Redesigning a minibinder for the bacterial protein NIES30_14105

On the bacterial UPF0225 protein NIES30_14105, a helical patch lies beside a beta sheet, making a surface of aromatic side chains, charged groups and exposed backbone. An 86-residue minibinder covers it mainly with its fourth strand, its second helix and the loop between them. All structures and binding changes here come from computer prediction, with nothing measured in the lab.

Target sequence: MGIGATDGCPCGSGESFGGCCQPYLRGKVGAPTAEALMRSRYTAYHQGNIDYLIATHHPTQRYGGQRAAIGQSVAATTWLGLRVIATEAGQVADSKGIVEFIAYYADPRPGQVHERSRFVRQKQRWFYLDGDALPPVEPKRSDPCWCGSGQKYKACHGR

Starting binder: MKPASEYEKEFAKAIKERFPDKDFTVLVRKEGESIIFIARNEETGLVNILEYRNGIIKLVFYSDFTAGTRMKIIDAVREAIRKASQ

A model of the two together, with the target as the first chain:
Amino acid sequence: MGIGATDGCPCGSGESFGGCCQPYLRGKVGAPTAEALMRSRYTAYHQGNIDYLIATHHPTQRYGGQRAAIGQSVAATTWLGLRVIATEAGQVADSKGIVEFIAYYADPRPGQVHERSRFVRQKQRWFYLDGDALPPVEPKRSDPCWCGSGQKYKACHGR
Amino acid sequence: MKPASEYEKEFAKAIKERFPDKDFTVLVRKEGESIIFIARNEETGLVNILEYRNGIIKLVFYSDFTAGTRMKIIDAVREAIRKASQ
């Protein structure tokens, strides 16, 4: 993925890549909160950074063949945007956190992942543990499209 | 609450509808208050295990299928729950 440090971060935080996910993806520092970890894992999917995804997945959830499975997912999925809906705990002093988000994709048809994900911090590192699958939420037809095109949803990805 | 076999029948049907050209093995078990849905892709060996309890679907163990595939499996679980509960 050819994004530079001054480009907007794919996670939709409104920050630059260099000021948001890039330091975590490079391994310069660990994500300090559950939300930062979730955003950086989304950006890792967007960029195909398989090593980061495995390293930040809780060890109890890892399995043989995981690298290949993530590779297939990265190859087949275009990630289009992310909305963080809510967080519960998961701050710098916490050891557990929850992040609810909607991630938009095409594979090849448009879809969304709506999940309430659980995160744990162990040995001063945050890990993604698991989550609850929540029902899809459709944008209103007249809402701005989540892709950032500047068009209404009905005229863009809601066609 | 219906027997596990009713959920399994509906889950198998929902999986076949969503993946007509794929080979999935499905299994449903009741464990206490939970209904456990298992879908194994026989072409890849990848397995998803989902738990339904108190209206919540938890991703207990999941393989990193493509986003579309995973969402279809989750949707099939939802349909199976809805159909079996009628």

Every step changes binder residues in the working design, the best version so far.

What happens on changing leucine 46 to lysine? Computed binding goes down sharply. Leu46, on the third strand, rests against the target's Ala69, whereas lysine finds no lasting partner, and the binder's Arg70 loses its salt bridge to target Glu115. A charge probably suits this small nonpolar contact poorly.

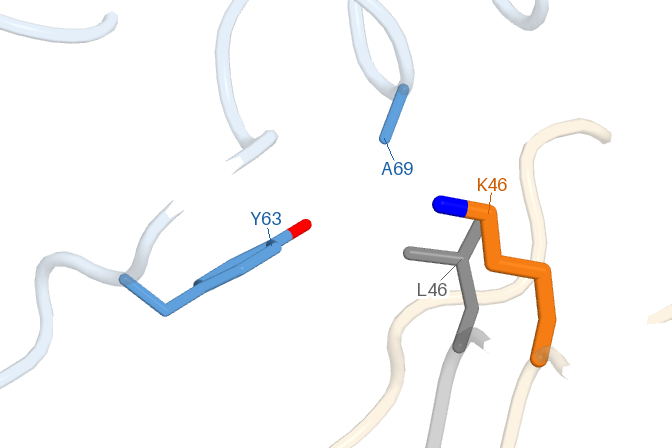
Leucine 46 to lysine near target Tyr63 and Ala69, with the old side chain gray, the new one orange and target residues blue. The close-ups each come from a single predicted structure, whose polar contacts are dashed; the discussion ignores those that don't recur across predictions.

What about aspartate 64 to proline, alanine 67 to valine, arginine 70 to glutamate and isoleucine 74 to histidine? The predicted loss is large, and the binder cannot be placed reliably. The original loop and helix residues touch the target at Tyr63, Trp79, Glu115 and Ala133, respectively. Glutamate could repel target Glu115, but no change is tested alone.

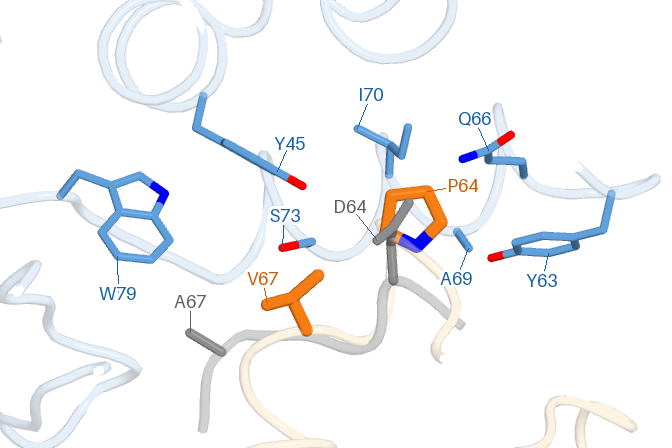
Aspartate 64 to proline and alanine 67 to valine, overlaid on the earlier pose near target Tyr63 and Trp79.

How does arginine 78 to phenylalanine fare? It is predicted to bind far more weakly, with no dependable pose. From the second helix, Arg78 hydrogen-bonds to the backbone of target Ala133 and Leu134, which a phenyl ring cannot do.

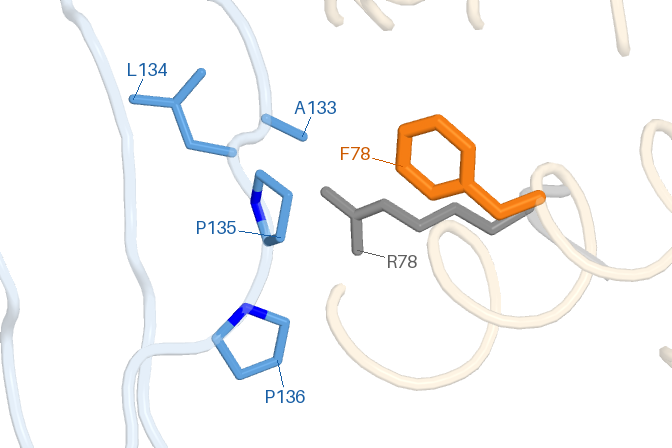
Arginine 78 to phenylalanine, overlaid on the earlier pose beside target Ala133 and Leu134.

What follows from leucine 46 to phenylalanine, isoleucine 57 to threonine, phenylalanine 61 to valine and aspartate 64 to glutamate? Computed binding falls steeply, and the new contacts are uncertain. The binder's Phe61 and Asp64 both meet target Tyr63, so shrinking one and lengthening the other may spoil that fit, though any of the four could contribute.

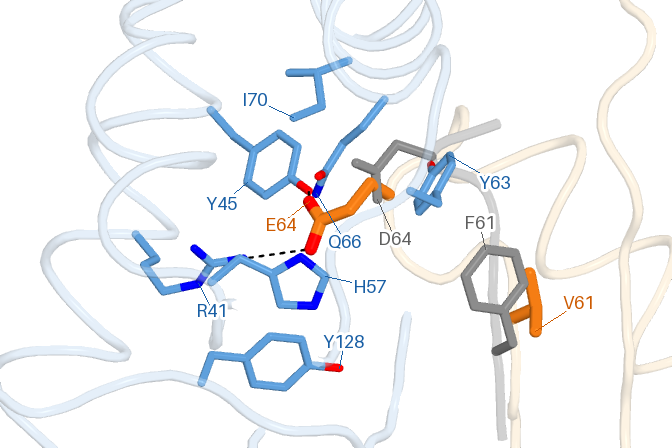
Aspartate 64 to glutamate and phenylalanine 61 to valine near target Tyr63, Gln66 and Ile70.

And leucine 59 to tyrosine, phenylalanine 61 to tyrosine, aspartate 64 to asparagine and glycine 68 to alanine? This is expected to be a much weaker binder, without a clear placement. Binder Leu59 and Gly68 bond through their backbones to target Gly131 and Asp107. Extra bulk might crowd those sites, but the cause is unresolved.

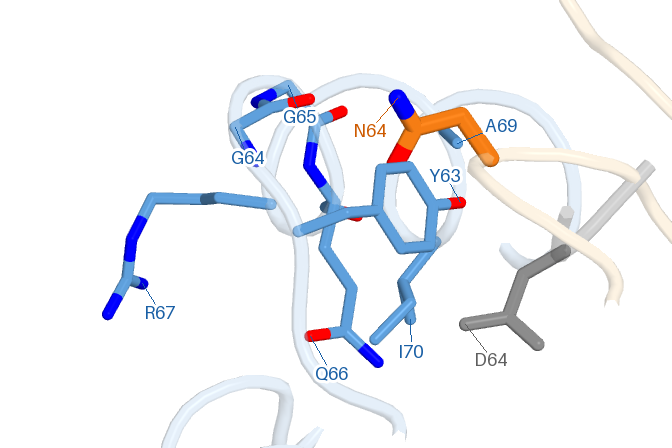
Aspartate 64 to asparagine, overlaid on the earlier pose near target Tyr63, Ala69 and Ile70.

What does leucine 59 to glutamine do? Computed binding goes up, and the change joins the working design. This fourth-strand position keeps its backbone pairing with target Gly131 and adds a hydrogen bond to target Glu115. An amide plausibly suits that acidic neighbor better than a hydrocarbon does. The loop adjusts too: binder Ser63 takes over Asp64's backbone bond to target Tyr63, Asp64 leaves target Ala69 and Ile70, and binder Phe65 meets target His57.

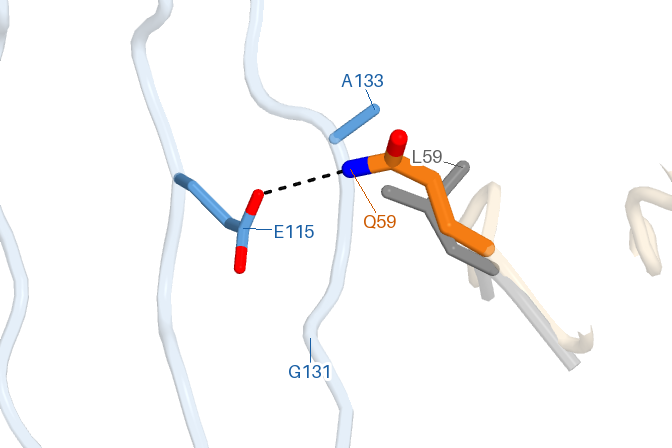
Leucine 59 to glutamine beside target Glu115, Gly131 and Ala133.

Where does arginine 78 to valine lead? To a large predicted loss and an unreliable pose. In the working design, Arg78 bonds to the backbone of target Leu134, and valine has neither the reach nor a side-chain donor.

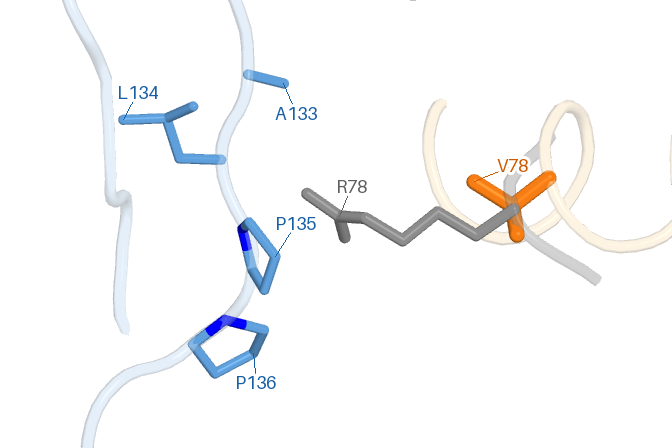
Arginine 78 to valine near target Leu134 and Pro135.

How about arginine 78 to glutamate? It is predicted to destabilize the complex greatly, leaving the binder's position unclear. Glutamate is polar, but it cannot donate a hydrogen bond to a backbone carbonyl, as arginine presumably does at target Leu134.

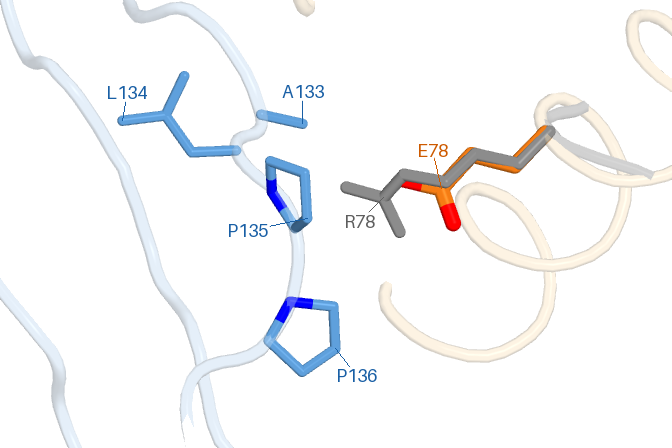
Arginine 78 to glutamate, overlaid on the earlier pose beside target Ala133 and Leu134.

What comes of leucine 46 to phenylalanine, glutamine 59 to methionine, alanine 67 to leucine and lysine 72 to glutamate? Computed binding drops a long way. Binder Leu67 adds contacts with target Val113 and Asp107, while the new Phe46 and Glu72 have no steady partners. Methionine gives up the hydrogen bond to target Glu115, a plausible cost that this combination cannot isolate.

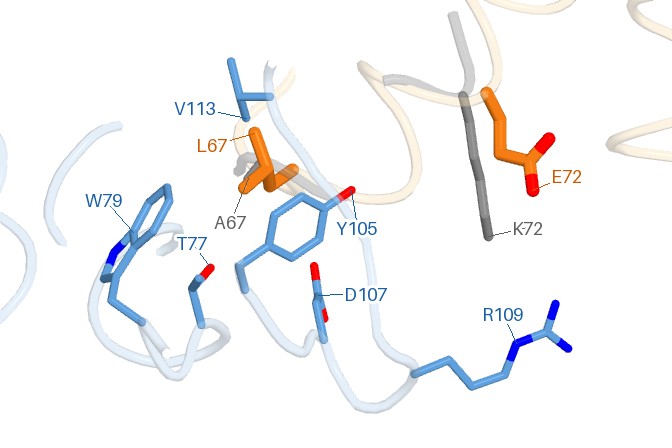
Alanine 67 to leucine and lysine 72 to glutamate, with target Trp79, Tyr105 and Val113.

What is the effect of arginine 70 to proline? The variant is expected to be a far weaker binder, and no trustworthy pose emerges. Arg70 only grazes target Glu115 at this stage, so the likelier problem is proline disrupting the binder's second helix.

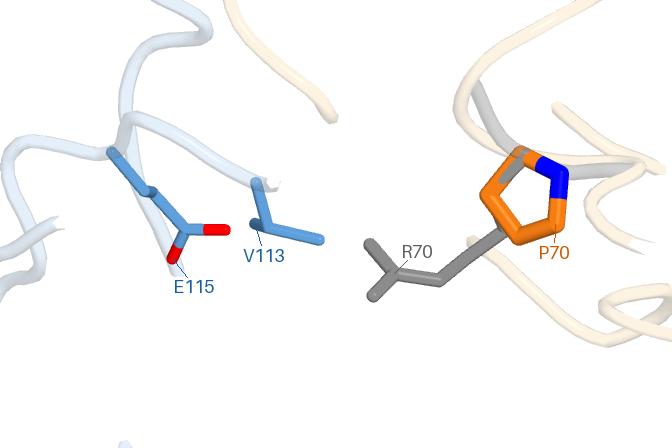
Arginine 70 to proline, overlaid on the earlier pose near target Val113 and Glu115.

How does isoleucine 57 to arginine turn out? It brings a large predicted loss and no settled placement. Ile57 pairs its backbone with target Ala133 and nestles against that residue. A long, charged side chain may support this strand pairing less well than a branched, nonpolar one.

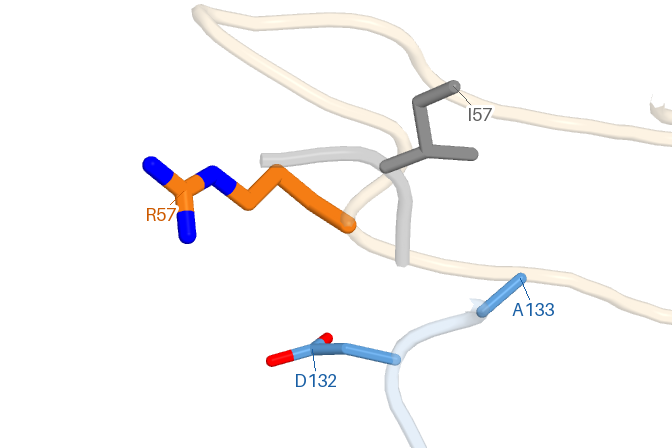
Isoleucine 57 to arginine beside target Asp132 and Ala133.

What about glutamine 59 to arginine, threonine 66 to histidine, glycine 68 to arginine and arginine 78 to aspartate? Together they are predicted to bind much more weakly, with no readable interface. Hydrogen bonds to target Glu115, Asp107 and Leu134 are at stake. Earlier steps suggest that losing the binder's Arg78 could be enough.

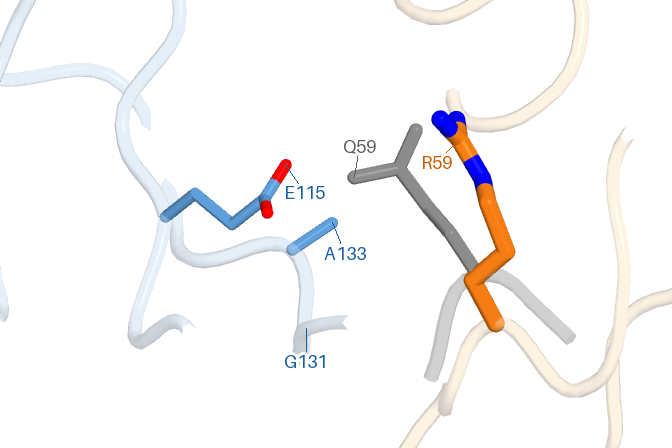
Glutamine 59 to arginine near target Glu115, Gly131 and Ala133.

What does threonine 69 to aspartate bring? A predicted gain, so it enters the working design. Old and new residues on the second helix both just brush target Asp107, which does not explain the result. Elsewhere, binder Phe61 meets target Gln61, binder Tyr62 meets target Tyr128, and the backbone bond to target Tyr63 returns to binder Asp64. The binder's Phe65 loses its packing.

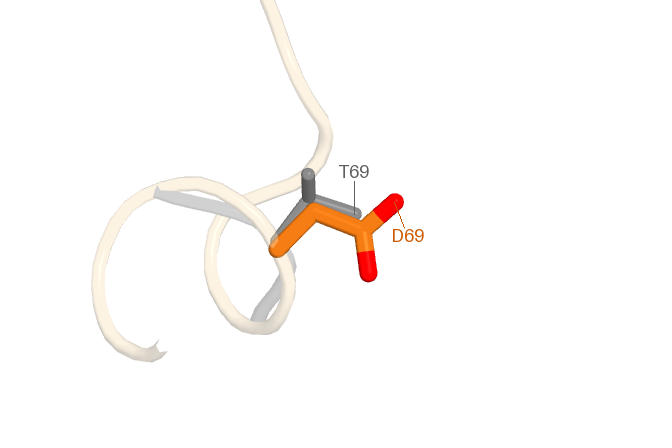
Threonine 69 to aspartate, with no target residue close enough to draw.

And asparagine 48 to alanine, tyrosine 62 to methionine, alanine 67 to proline and alanine 76 to serine? This set is predicted to bind more tightly, and all four carry forward. Binder Pro67 keeps alanine's contacts with target Trp79 and Tyr105 and adds target Thr77. The other new residues have no steady target contact, so position 62 lets go of target Tyr128. Binder Gln59 gains a bond to target Gly131, while binder Thr66 trades a bond to target Asp107 for packing against target Ser73. Proline often suits the start of a helix, as here, and fits well against aromatic rings, but the credit belongs to the set.

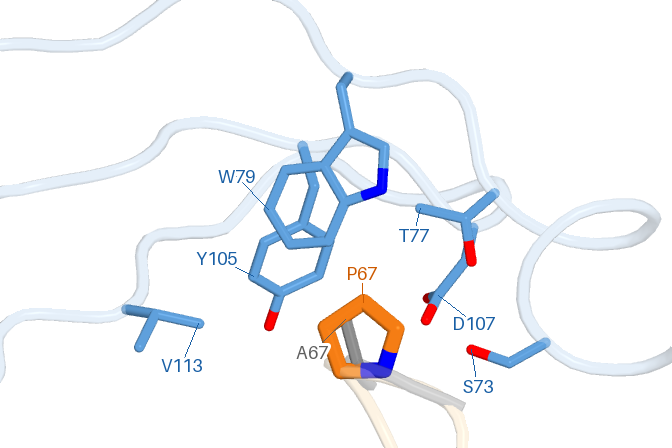
Alanine 67 to proline among target Thr77, Trp79 and Tyr105.

How does glutamine 59 to arginine do alone? Computed binding goes down, so glutamine stays. Arginine keeps the strand pairing, forms a salt bridge with target Glu115 and bonds to target Tyr128, but lacks glutamine's extra bond to the backbone of target Gly131. Accommodating a bigger, charged group may cost more than its new contacts repay.

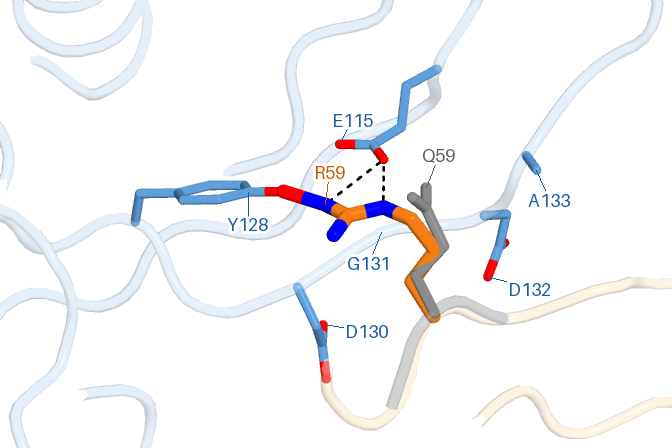
Glutamine 59 to arginine with target Glu115, Tyr128 and Gly131.

What results from proline 67 to isoleucine, arginine 70 to threonine, isoleucine 74 to alanine and arginine 78 to asparagine? They are predicted to destabilize the complex severely, and the pose is doubtful. Much of the helix face is replaced at once, including the partners of target Trp79, Glu115, Ala133 and Leu134, so no single cause stands out.

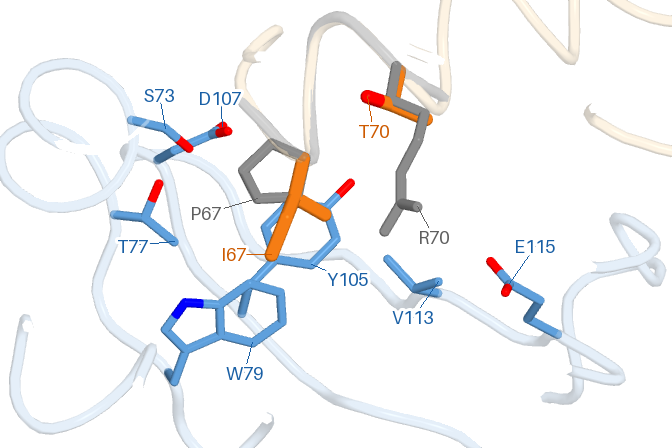
Proline 67 to isoleucine and arginine 70 to threonine, overlaid on the earlier pose near target Trp79, Tyr105 and Glu115.

What happens with lysine 58 to arginine? Computed binding is about the same, and lysine remains. On the fourth strand, either residue forms a salt bridge with target Asp130 while lying against the like-charged target Arg118.

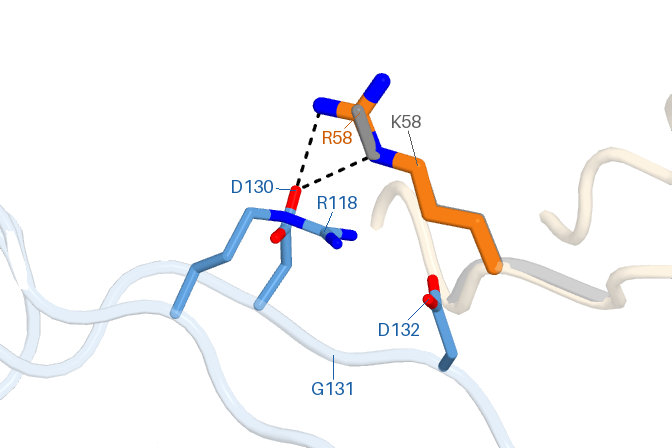
Lysine 58 to arginine beside target Arg118 and Asp130.

How about isoleucine 57 to valine, serine 63 to valine, arginine 70 to phenylalanine and arginine 78 to tyrosine? The predicted loss is large. The binder adopts a different pose, with its Tyr78 bonding to the backbone of target Ala133 and lying along target Leu134 to Pro136. The other changed positions lose the strand pairing with target Ala133, the packing against target Tyr63 and the salt bridge to target Glu115, which probably outweighs those additions.

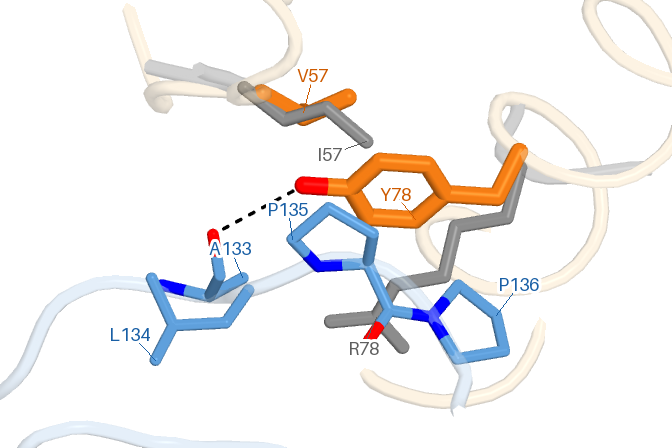
Arginine 78 to tyrosine and isoleucine 57 to valine near target Ala133 to Pro136, with the old binder overlaid on the new pose.

The best design carries Ala48, Gln59, Met62, Pro67, Asp69 and Ser76. It is expected to be a far stronger binder than the starting design, and its interface is predicted with confidence.

Final binder: MKPASEYEKEFAKAIKERFPDKDFTVLVRKEGESIIFIARNEETGLVAILEYRNGIIKQVFMSDFTPGDRMKIIDSVREAIRKASQ

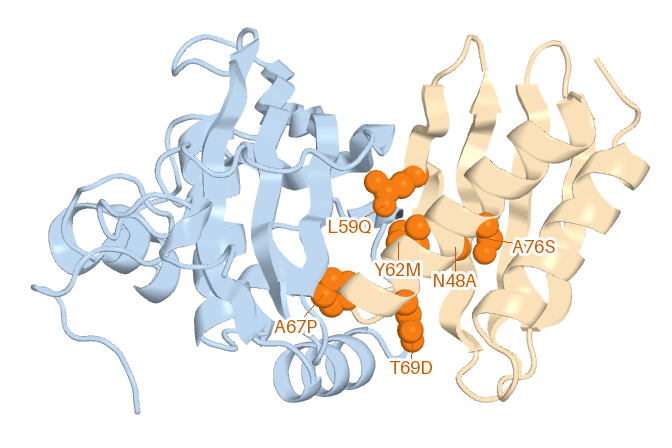
The whole final complex, with the target pale blue, the binder pale orange and side chains that differ from the start as orange spheres.

The predictions favor a binder strand that pairs with target Gly131 and Ala133. It carries isoleucine at 57, lysine or arginine at 58 facing target Asp130, and neutral, polar glutamine at 59 facing target Glu115. The binder's Phe61, Ser63 and Asp64 then gather around target Tyr63, though none is tested alone.

On the binder's helix, the favored design puts compact proline at 67 against target Trp79 and Tyr105, glycine at 68 beside target Asp107, and aspartate at 69. Arginine at 70 pairs with target Glu115, nonpolar residues at 71 and 74 supply packing, and arginine at 78 reaches the backbone of target Leu134. The predictions argue against replacing that arginine, placing proline within the helix at 70, or introducing a positive charge at binder position 46, 57 or 59.